Side-chain substitutions in a minibinder against a Crp-type helix-turn-helix protein

The surface this binder covered was mostly helical, with hydrophobic side chains flanked by histidines, arginines and a lysine. It belongs to an HTH Crp-type domain-containing protein from Rhodospirillales, possibly shown here as a single domain. The 64-residue binder met it with four strands and a helix. All structures and binding outcomes below are computational predictions, not assay results.

Target sequence: MVRSETGAVVGDATKSPALSDYRTSHHTTLRTEAAMLHHHDVISRAVSTDREITLEALRVFTYLSRRLHFDHPVPVLQSELADALGMQRPNVNRAIKLLETKQILLRESKLGRAITFRLNPGLEGSRA

Starting binder: SETVEFEVYDRGEPVTVTLEFDENGRLIEVRFEYPSGDVEVYDFSEEPGDGKLFIRLLAYFLAQ

Here is the predicted structure of the unmutated complex.
Amino acid sequence: MVRSETGAVVGDATKSPALSDYRTSHHTTLRTEAAMLHHHDVISRAVSTDREITLEALRVFTYLSRRLHFDHPVPVLQSELADALGMQRPNVNRAIKLLETKQILLRESKLGRAITFRLNPGLEGSRA
Amino acid sequence: SETVEFEVYDRGEPVTVTLEFDENGRLIEVRFEYPSGDVEVYDFSEEPGDGKLFIRLLAYFLAQ
Repeated sequence: MVRSETGAVVGDATKSPALSDYRTSHHTTLRTEAAMLHHHDVISRAVSTDREITLEALRVFTYLSRRLHFDHPVPVLQSELADALGMQRPNVNRAIKLLETKQILLRESKLGRAITFRLNPGLEGSRA
Repeated sequence: SETVEFEVYDRGEPVTVTLEFDENGRLIEVRFEYPSGDVEVYDFSEEPGDGKLFIRLLAYFLAQ
């Protein structure tokens, strides 16, 4: 049996695939389809810039994006992040530094031993 | 729900990334599917994120 720990509970939240989208859109308004096309367009343009992203940085970004806030700093323990993602600590550190360099995360004062971060407020809702 | 799917490469191997959104455009899940068949899931459904904001942040990240 393959180790699917990163997939965690693979059979658990049987993620409805694209079929759920199509089922929801049986009586779809044009607005829903336009929103989906917009998301695809935004991602396609970003990917087509031919930049190599690190999977590790993307995973760290995804994990932190639901835990961090724009309006206040949150402590981040790199050891806990490494355990949660199944990553080696140096790679976690490298991923965080990349996100700082890209101005996605802002490093702030420590809280105890943990450096605190917030999401860059300049990225919040700037092009509604 | 709606999904957005794209691939990223890790040391030459493709990893499929899927973003799933609810009917209100809020992000409810992110999945990474590896060539081994392993699947990594981040569940946002209990507190769905702003799907537009996540896409914007992700595009900003990828374009840098």

Each variant was made from the best design so far and compared with it. Substitutions always refer to the binder.

V4N, in the first strand, left predicted binding essentially unchanged and was not kept. Val4 had rested against the target's His39, His40 and Ile43, whereas the polar asparagine reached only His40 in a shifted pose. Full hydrophobic coverage here seemed dispensable.

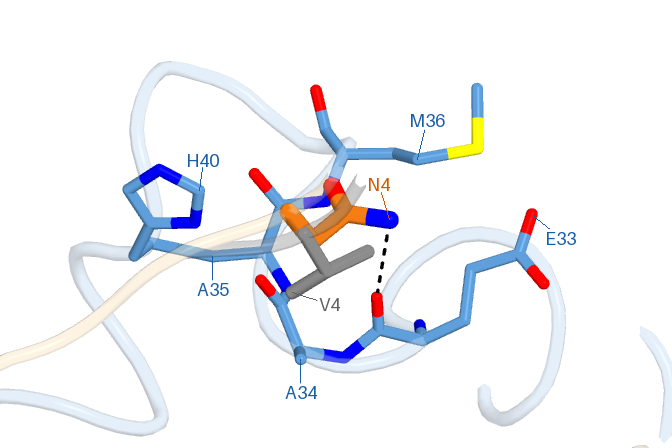
V4N near target Met36 and His40, with the old binder overlaid on the new pose, the old side chain gray, the new one orange and target residues blue. Each close-up shows one of several predicted models, with close polar atoms joined by dashes; the text follows the consensus of the predictions, so the two can differ.

F21L+F32W+L62I ranked far worse and was dropped. Phe21 had touched the target's His39, Phe32 its Leu55, Leu58, Arg59 and Thr62, and Leu62 its Ala46 and Ile53. The variant could not be placed reliably on the target. Tryptophan may have been too bulky, but no single substitution can be blamed.

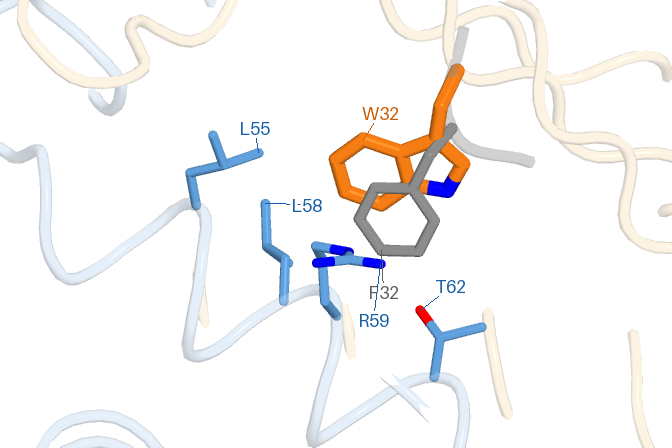
F32W with target Leu55, Leu58, Arg59 and Thr62.

With E2D, predicted binding was about the same, so Glu2 stayed. The pose moved, but the shorter acid still lay against the target's Thr32 and Met36, suggesting that side-chain length mattered little at the start of the first strand.

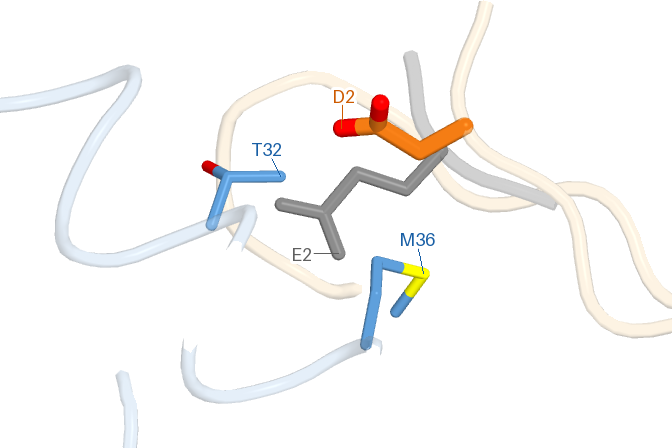
E2D beside target Thr32 and Met36, with the old binder overlaid on the new pose.

V8T+V15L+I55V made no real difference to the ranking and was set aside. In the first strand, the more polar Thr8 only grazed the target's Ile53 and Leu58, which valine had contacted. Leu15 in the second strand still met target Leu55, and Val55 in the helix retained target His39, Val42 and Ile43. These conservative changes were tolerated together.

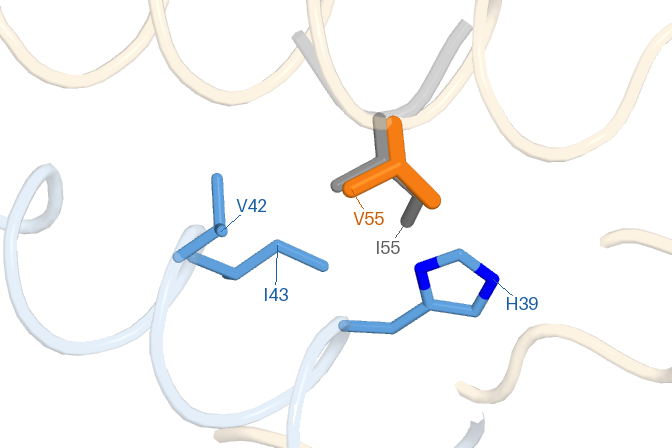
I55V with target His39, Val42 and Ile43.

F44L sharply reduced predicted binding and was discarded. This loop phenylalanine had spanned the target's Thr62 and Arg66, but leucine reached only Arg66. The binder's Phe32 also lost Thr62, and its Tyr34 lost a hydrogen bond to target Arg59. The broad ring probably helped seat this part of the binder against the target helix.

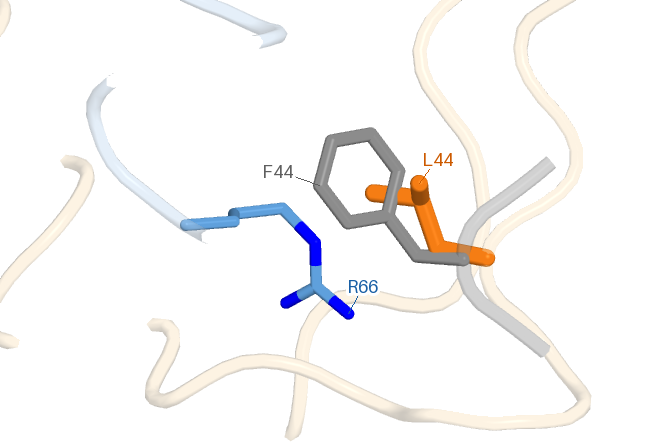
F44L beside target Arg66, with the old binder overlaid on the new pose.

K52E improved predicted binding and became the best design so far. Lys52, in the binder's helix, had only brushed target His39, and glutamate made no lasting contact. The pose shifted, bringing binder Val17 onto target Leu58 and binder Phe54 onto target Thr62, but also putting binder Asp10 near the like-charged target Glu56. An acid might suit a surface bearing several basic residues, though the direct contacts do not explain the gain.

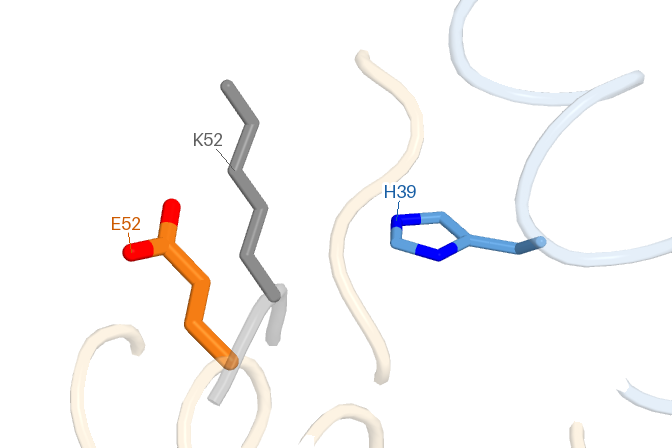
K52E near target His39.

F61Y ranked about level and was not adopted. The binder's Phe61, late in its helix, had sat among the target's Ile53, Ala57, Phe61, Leu99, Lys102 and Ile104. In a shifted pose, tyrosine lost target Ala57 and Phe61, gained Leu98 and kept the rest. The pocket apparently accepted either ring.

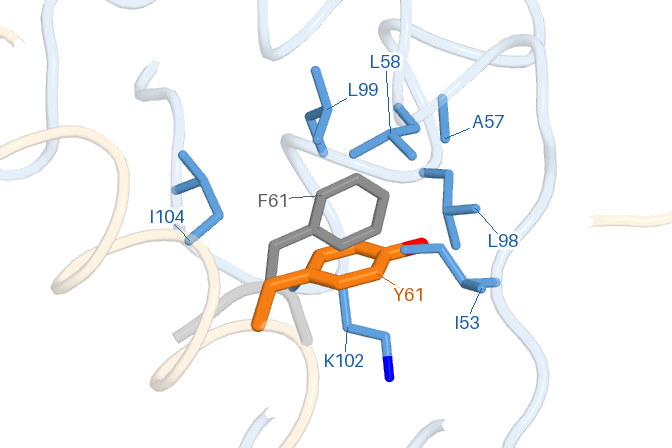
F61Y among target Ile53, Ala57, Leu58, Leu98, Leu99, Lys102 and Ile104.

Predicted binding fell steeply with L57E, which was rejected. From the binder's helix, Leu57 had nestled against the target's Phe61, Leu119 and Leu123. With glutamate, no dependable pose emerged. Burying a carboxylate among nonpolar side chains is costly, and that was the likely cause.

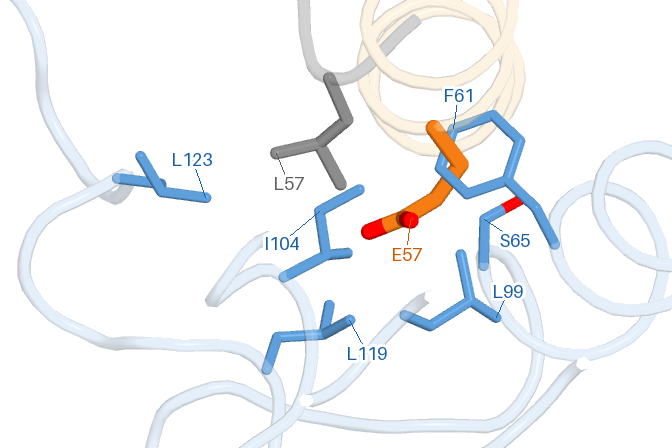
L57E overlaid on the earlier design's pose, with target Phe61, Leu119 and Leu123 among the residues drawn.

Y42F+L53N+Y60I ranked better, and all three were carried forward. In the fourth strand, Phe42 kept the target's Thr62 and Tyr63 and added Leu85, a nonpolar neighbour suited to a ring without a hydroxyl. In the helix, Asn53 stayed against target Phe70. Ile60 retained target Leu123 but gave up tyrosine's contact with Ile104 and its hydrogen bond to the Lys102 backbone. As the pose shifted, the backbone of binder Gln64 bonded to target Lys102, and binder Asp10 moved away from target Glu56. The gain cannot be assigned to any one substitution.

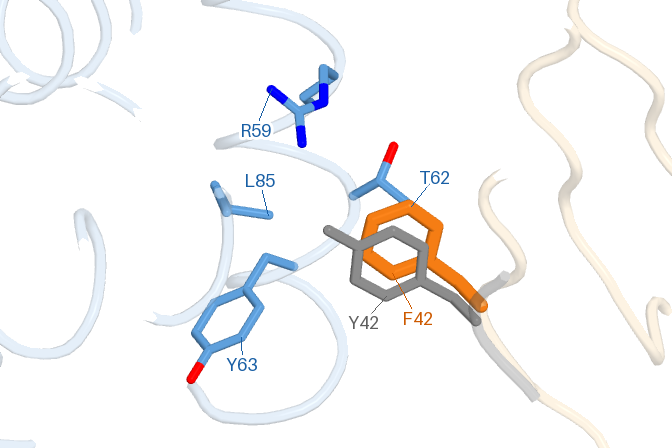
Y42F with target Arg59, Thr62, Tyr63 and Leu85.

F32Y left predicted binding much as it was, and Phe32 remained in the third strand. Tyrosine preserved the contacts with target Leu55, Leu58, Arg59 and Thr62, and added hydrogen bonds to Thr62 and the Leu58 backbone. Those bonds may only have repaid the cost of stripping water from the hydroxyl.

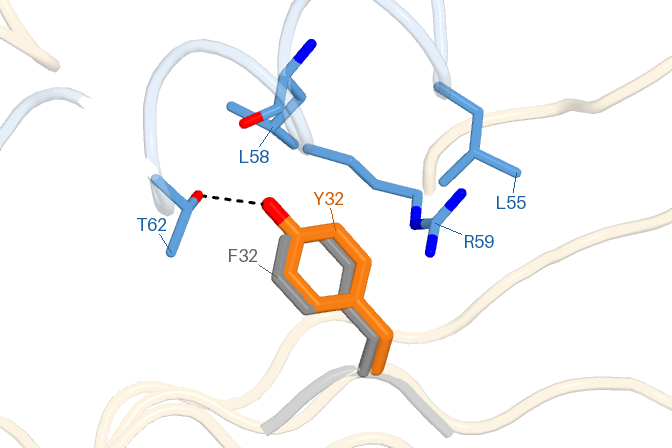
F32Y with target Leu55, Leu58, Arg59 and Thr62.

F32Q+F61V+Q64W ranked much worse and was abandoned. Gln32 hydrogen-bonded to target Thr62 and touched Leu58, but lost Leu55 and Arg59. Val61 reached only target Phe61 and Ile104, letting go of Ala57, Leu58, Leu99 and Lys102. At the binder's C-terminus, Trp64 leaned on target Lys102 without glutamine's hydrogen bonds to that residue and Arg51. The pose also moved. Losing two well-surrounded rings plausibly hurt, although their effects cannot be separated from that of Trp64.

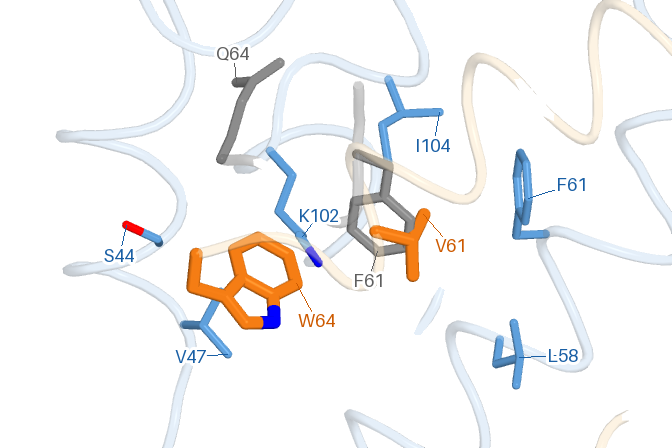
F61V and Q64W near target Val47, Leu58, Phe61, Lys102 and Ile104, with the old binder overlaid on the new pose.

E7T had no appreciable effect on predicted binding and was not retained. Neither side chain at this first-strand position held a contact with the target, which fits the neutral result.

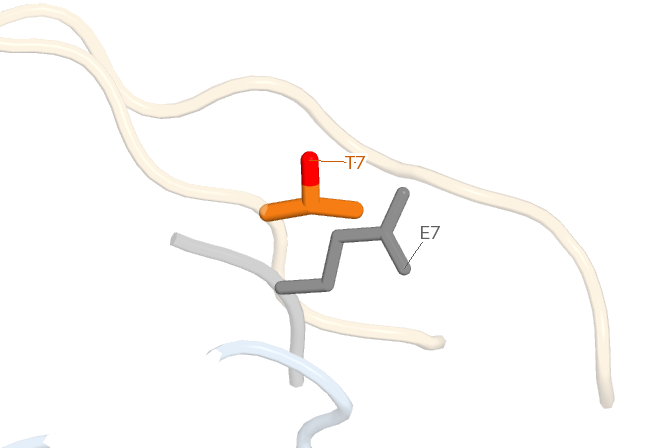
E7T, with no target residue close enough to draw.

For Y34L+E46P+L57F, predicted binding was greatly reduced, and none was kept. Leu34, in the third strand, replaced tyrosine's hydrogen bond to target Arg59 with a nonpolar contact. Pro46 lost the loop's faint contact with target Arg66. Phe57 added target Phe70 and Ile104 to leucine's partners, but the binder's neighbouring Leu58 came off target Phe61. Crowding by the ring or a loop strained by proline could have contributed, but neither was tested alone.

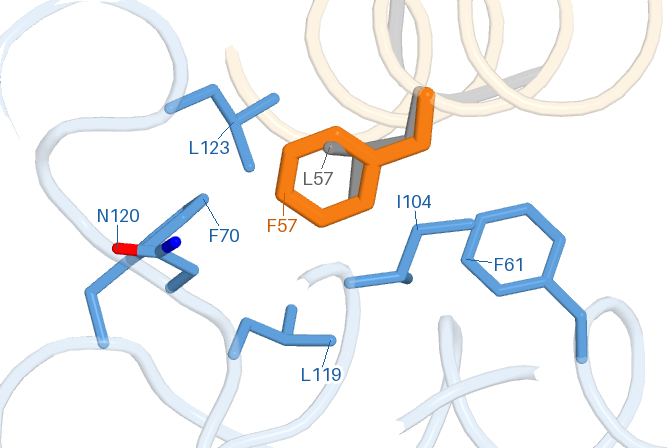
L57F with target Phe61, Phe70, Ile104, Leu119, Asn120 and Leu123.

E40Y also ranked far worse, so Glu40 stayed. This fourth-strand glutamate had formed a salt bridge with the target's Arg59. Tyrosine merely lay against the arginine, and in the shifted pose binder Phe6 lost target Leu58 and binder Asn53 lost target Phe70. A neutral ring was apparently a poor replacement for the charge pair.

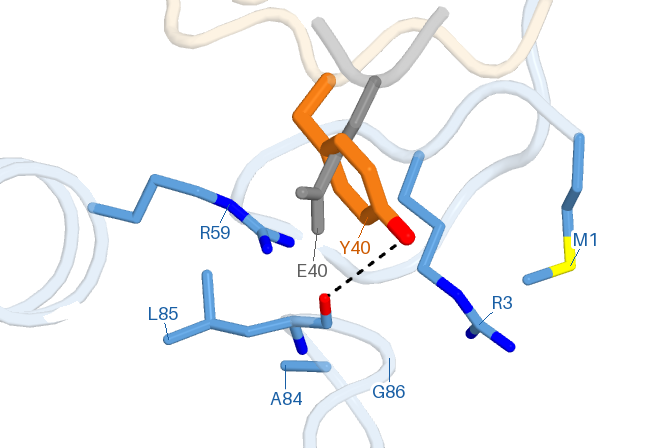
E40Y near target Arg59, Ala84, Leu85 and Gly86.

G49V improved predicted binding and was taken into the best design so far. Glycine, in the loop before the binder's helix, had no stable target contact, whereas valine lay against target Arg66. The nearby binder Asn53 also gained a contact with target Glu124 and a hydrogen bond to the Gly125 backbone. Valine may have covered the arginine's aliphatic stem while steadying the loop. The gain came despite the loss of binder Tyr34's hydrogen bond to target Arg59.

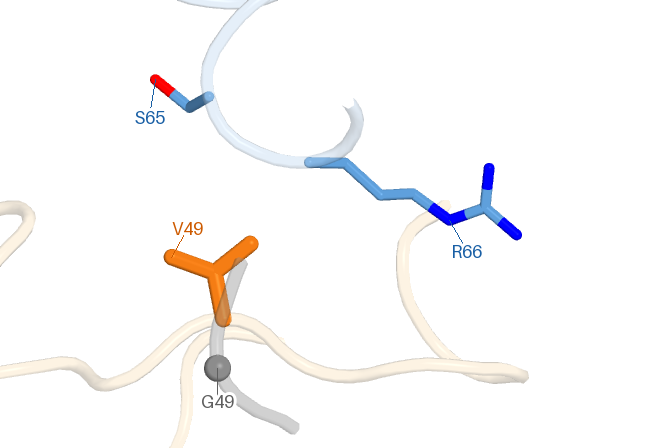
G49V beside target Ser65 and Arg66, with the old binder overlaid on the new pose.

With R11Y the ranking was practically unchanged, and Arg11 was retained. This loop arginine had no persistent partner on the target, and tyrosine only skimmed target Glu52, probably too lightly to matter.

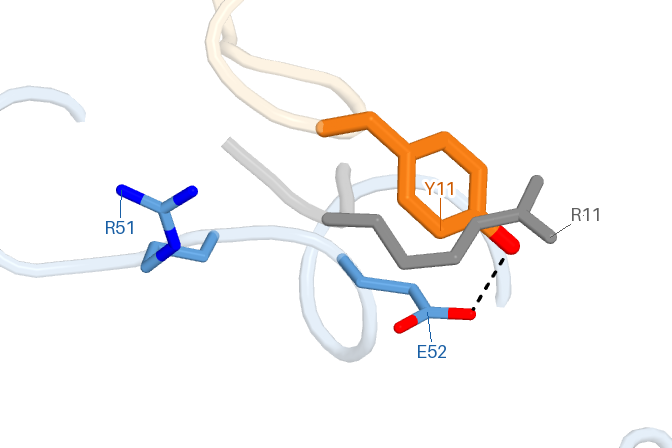
R11Y near target Arg51 and Glu52.

The best design overall carried Y42F+G49V+K52E+L53N+Y60I. It ranked far better than the starting binder, and its interface was predicted with confidence.

Final binder: SETVEFEVYDRGEPVTVTLEFDENGRLIEVRFEYPSGDVEVFDFSEEPVDGENFIRLLAIFLAQ

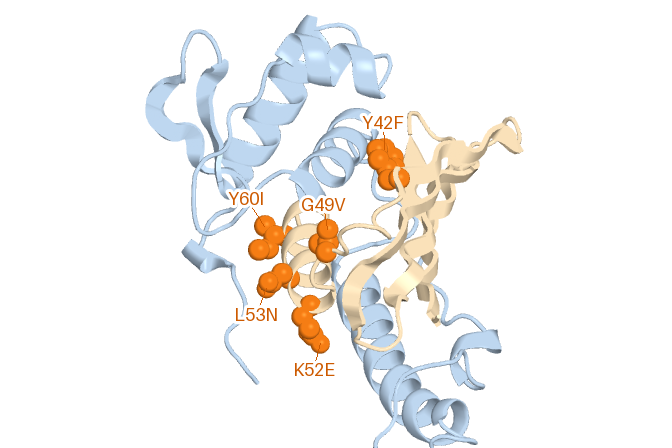
The final complex, with the target pale blue, the binder pale orange and side chains that differ from the start as orange spheres.

For this target, the predictions favored a hydrophobic interface with one well-placed charge pair. The clearest requirements on the binder were Phe44 over target Thr62 and Arg66, Glu40 opposite target Arg59, and Leu57 against target Phe61, Leu119 and Leu123. Binder positions 32 and 61 accepted either phenylalanine or tyrosine, the first facing target Leu55 through Thr62 and the second the pocket by target Leu99 and Lys102.

Around that core, the predictions preferred valine at binder position 49, beside target Arg66, and glutamate over lysine at 52. Phe42, Asn53 and Ile60 were supported only as a set. The changes tried at binder positions 2, 4, 7 and 11 mattered little.

The predictions argued against shrinking Phe44, putting an acid at 57 or trading Glu40 for an aromatic ring. Replacing the rings at 32 and 61 with smaller side chains also looked risky, though it was tried only in combination. Extra contacts or hydrogen bonds were not in themselves enough to improve predicted binding.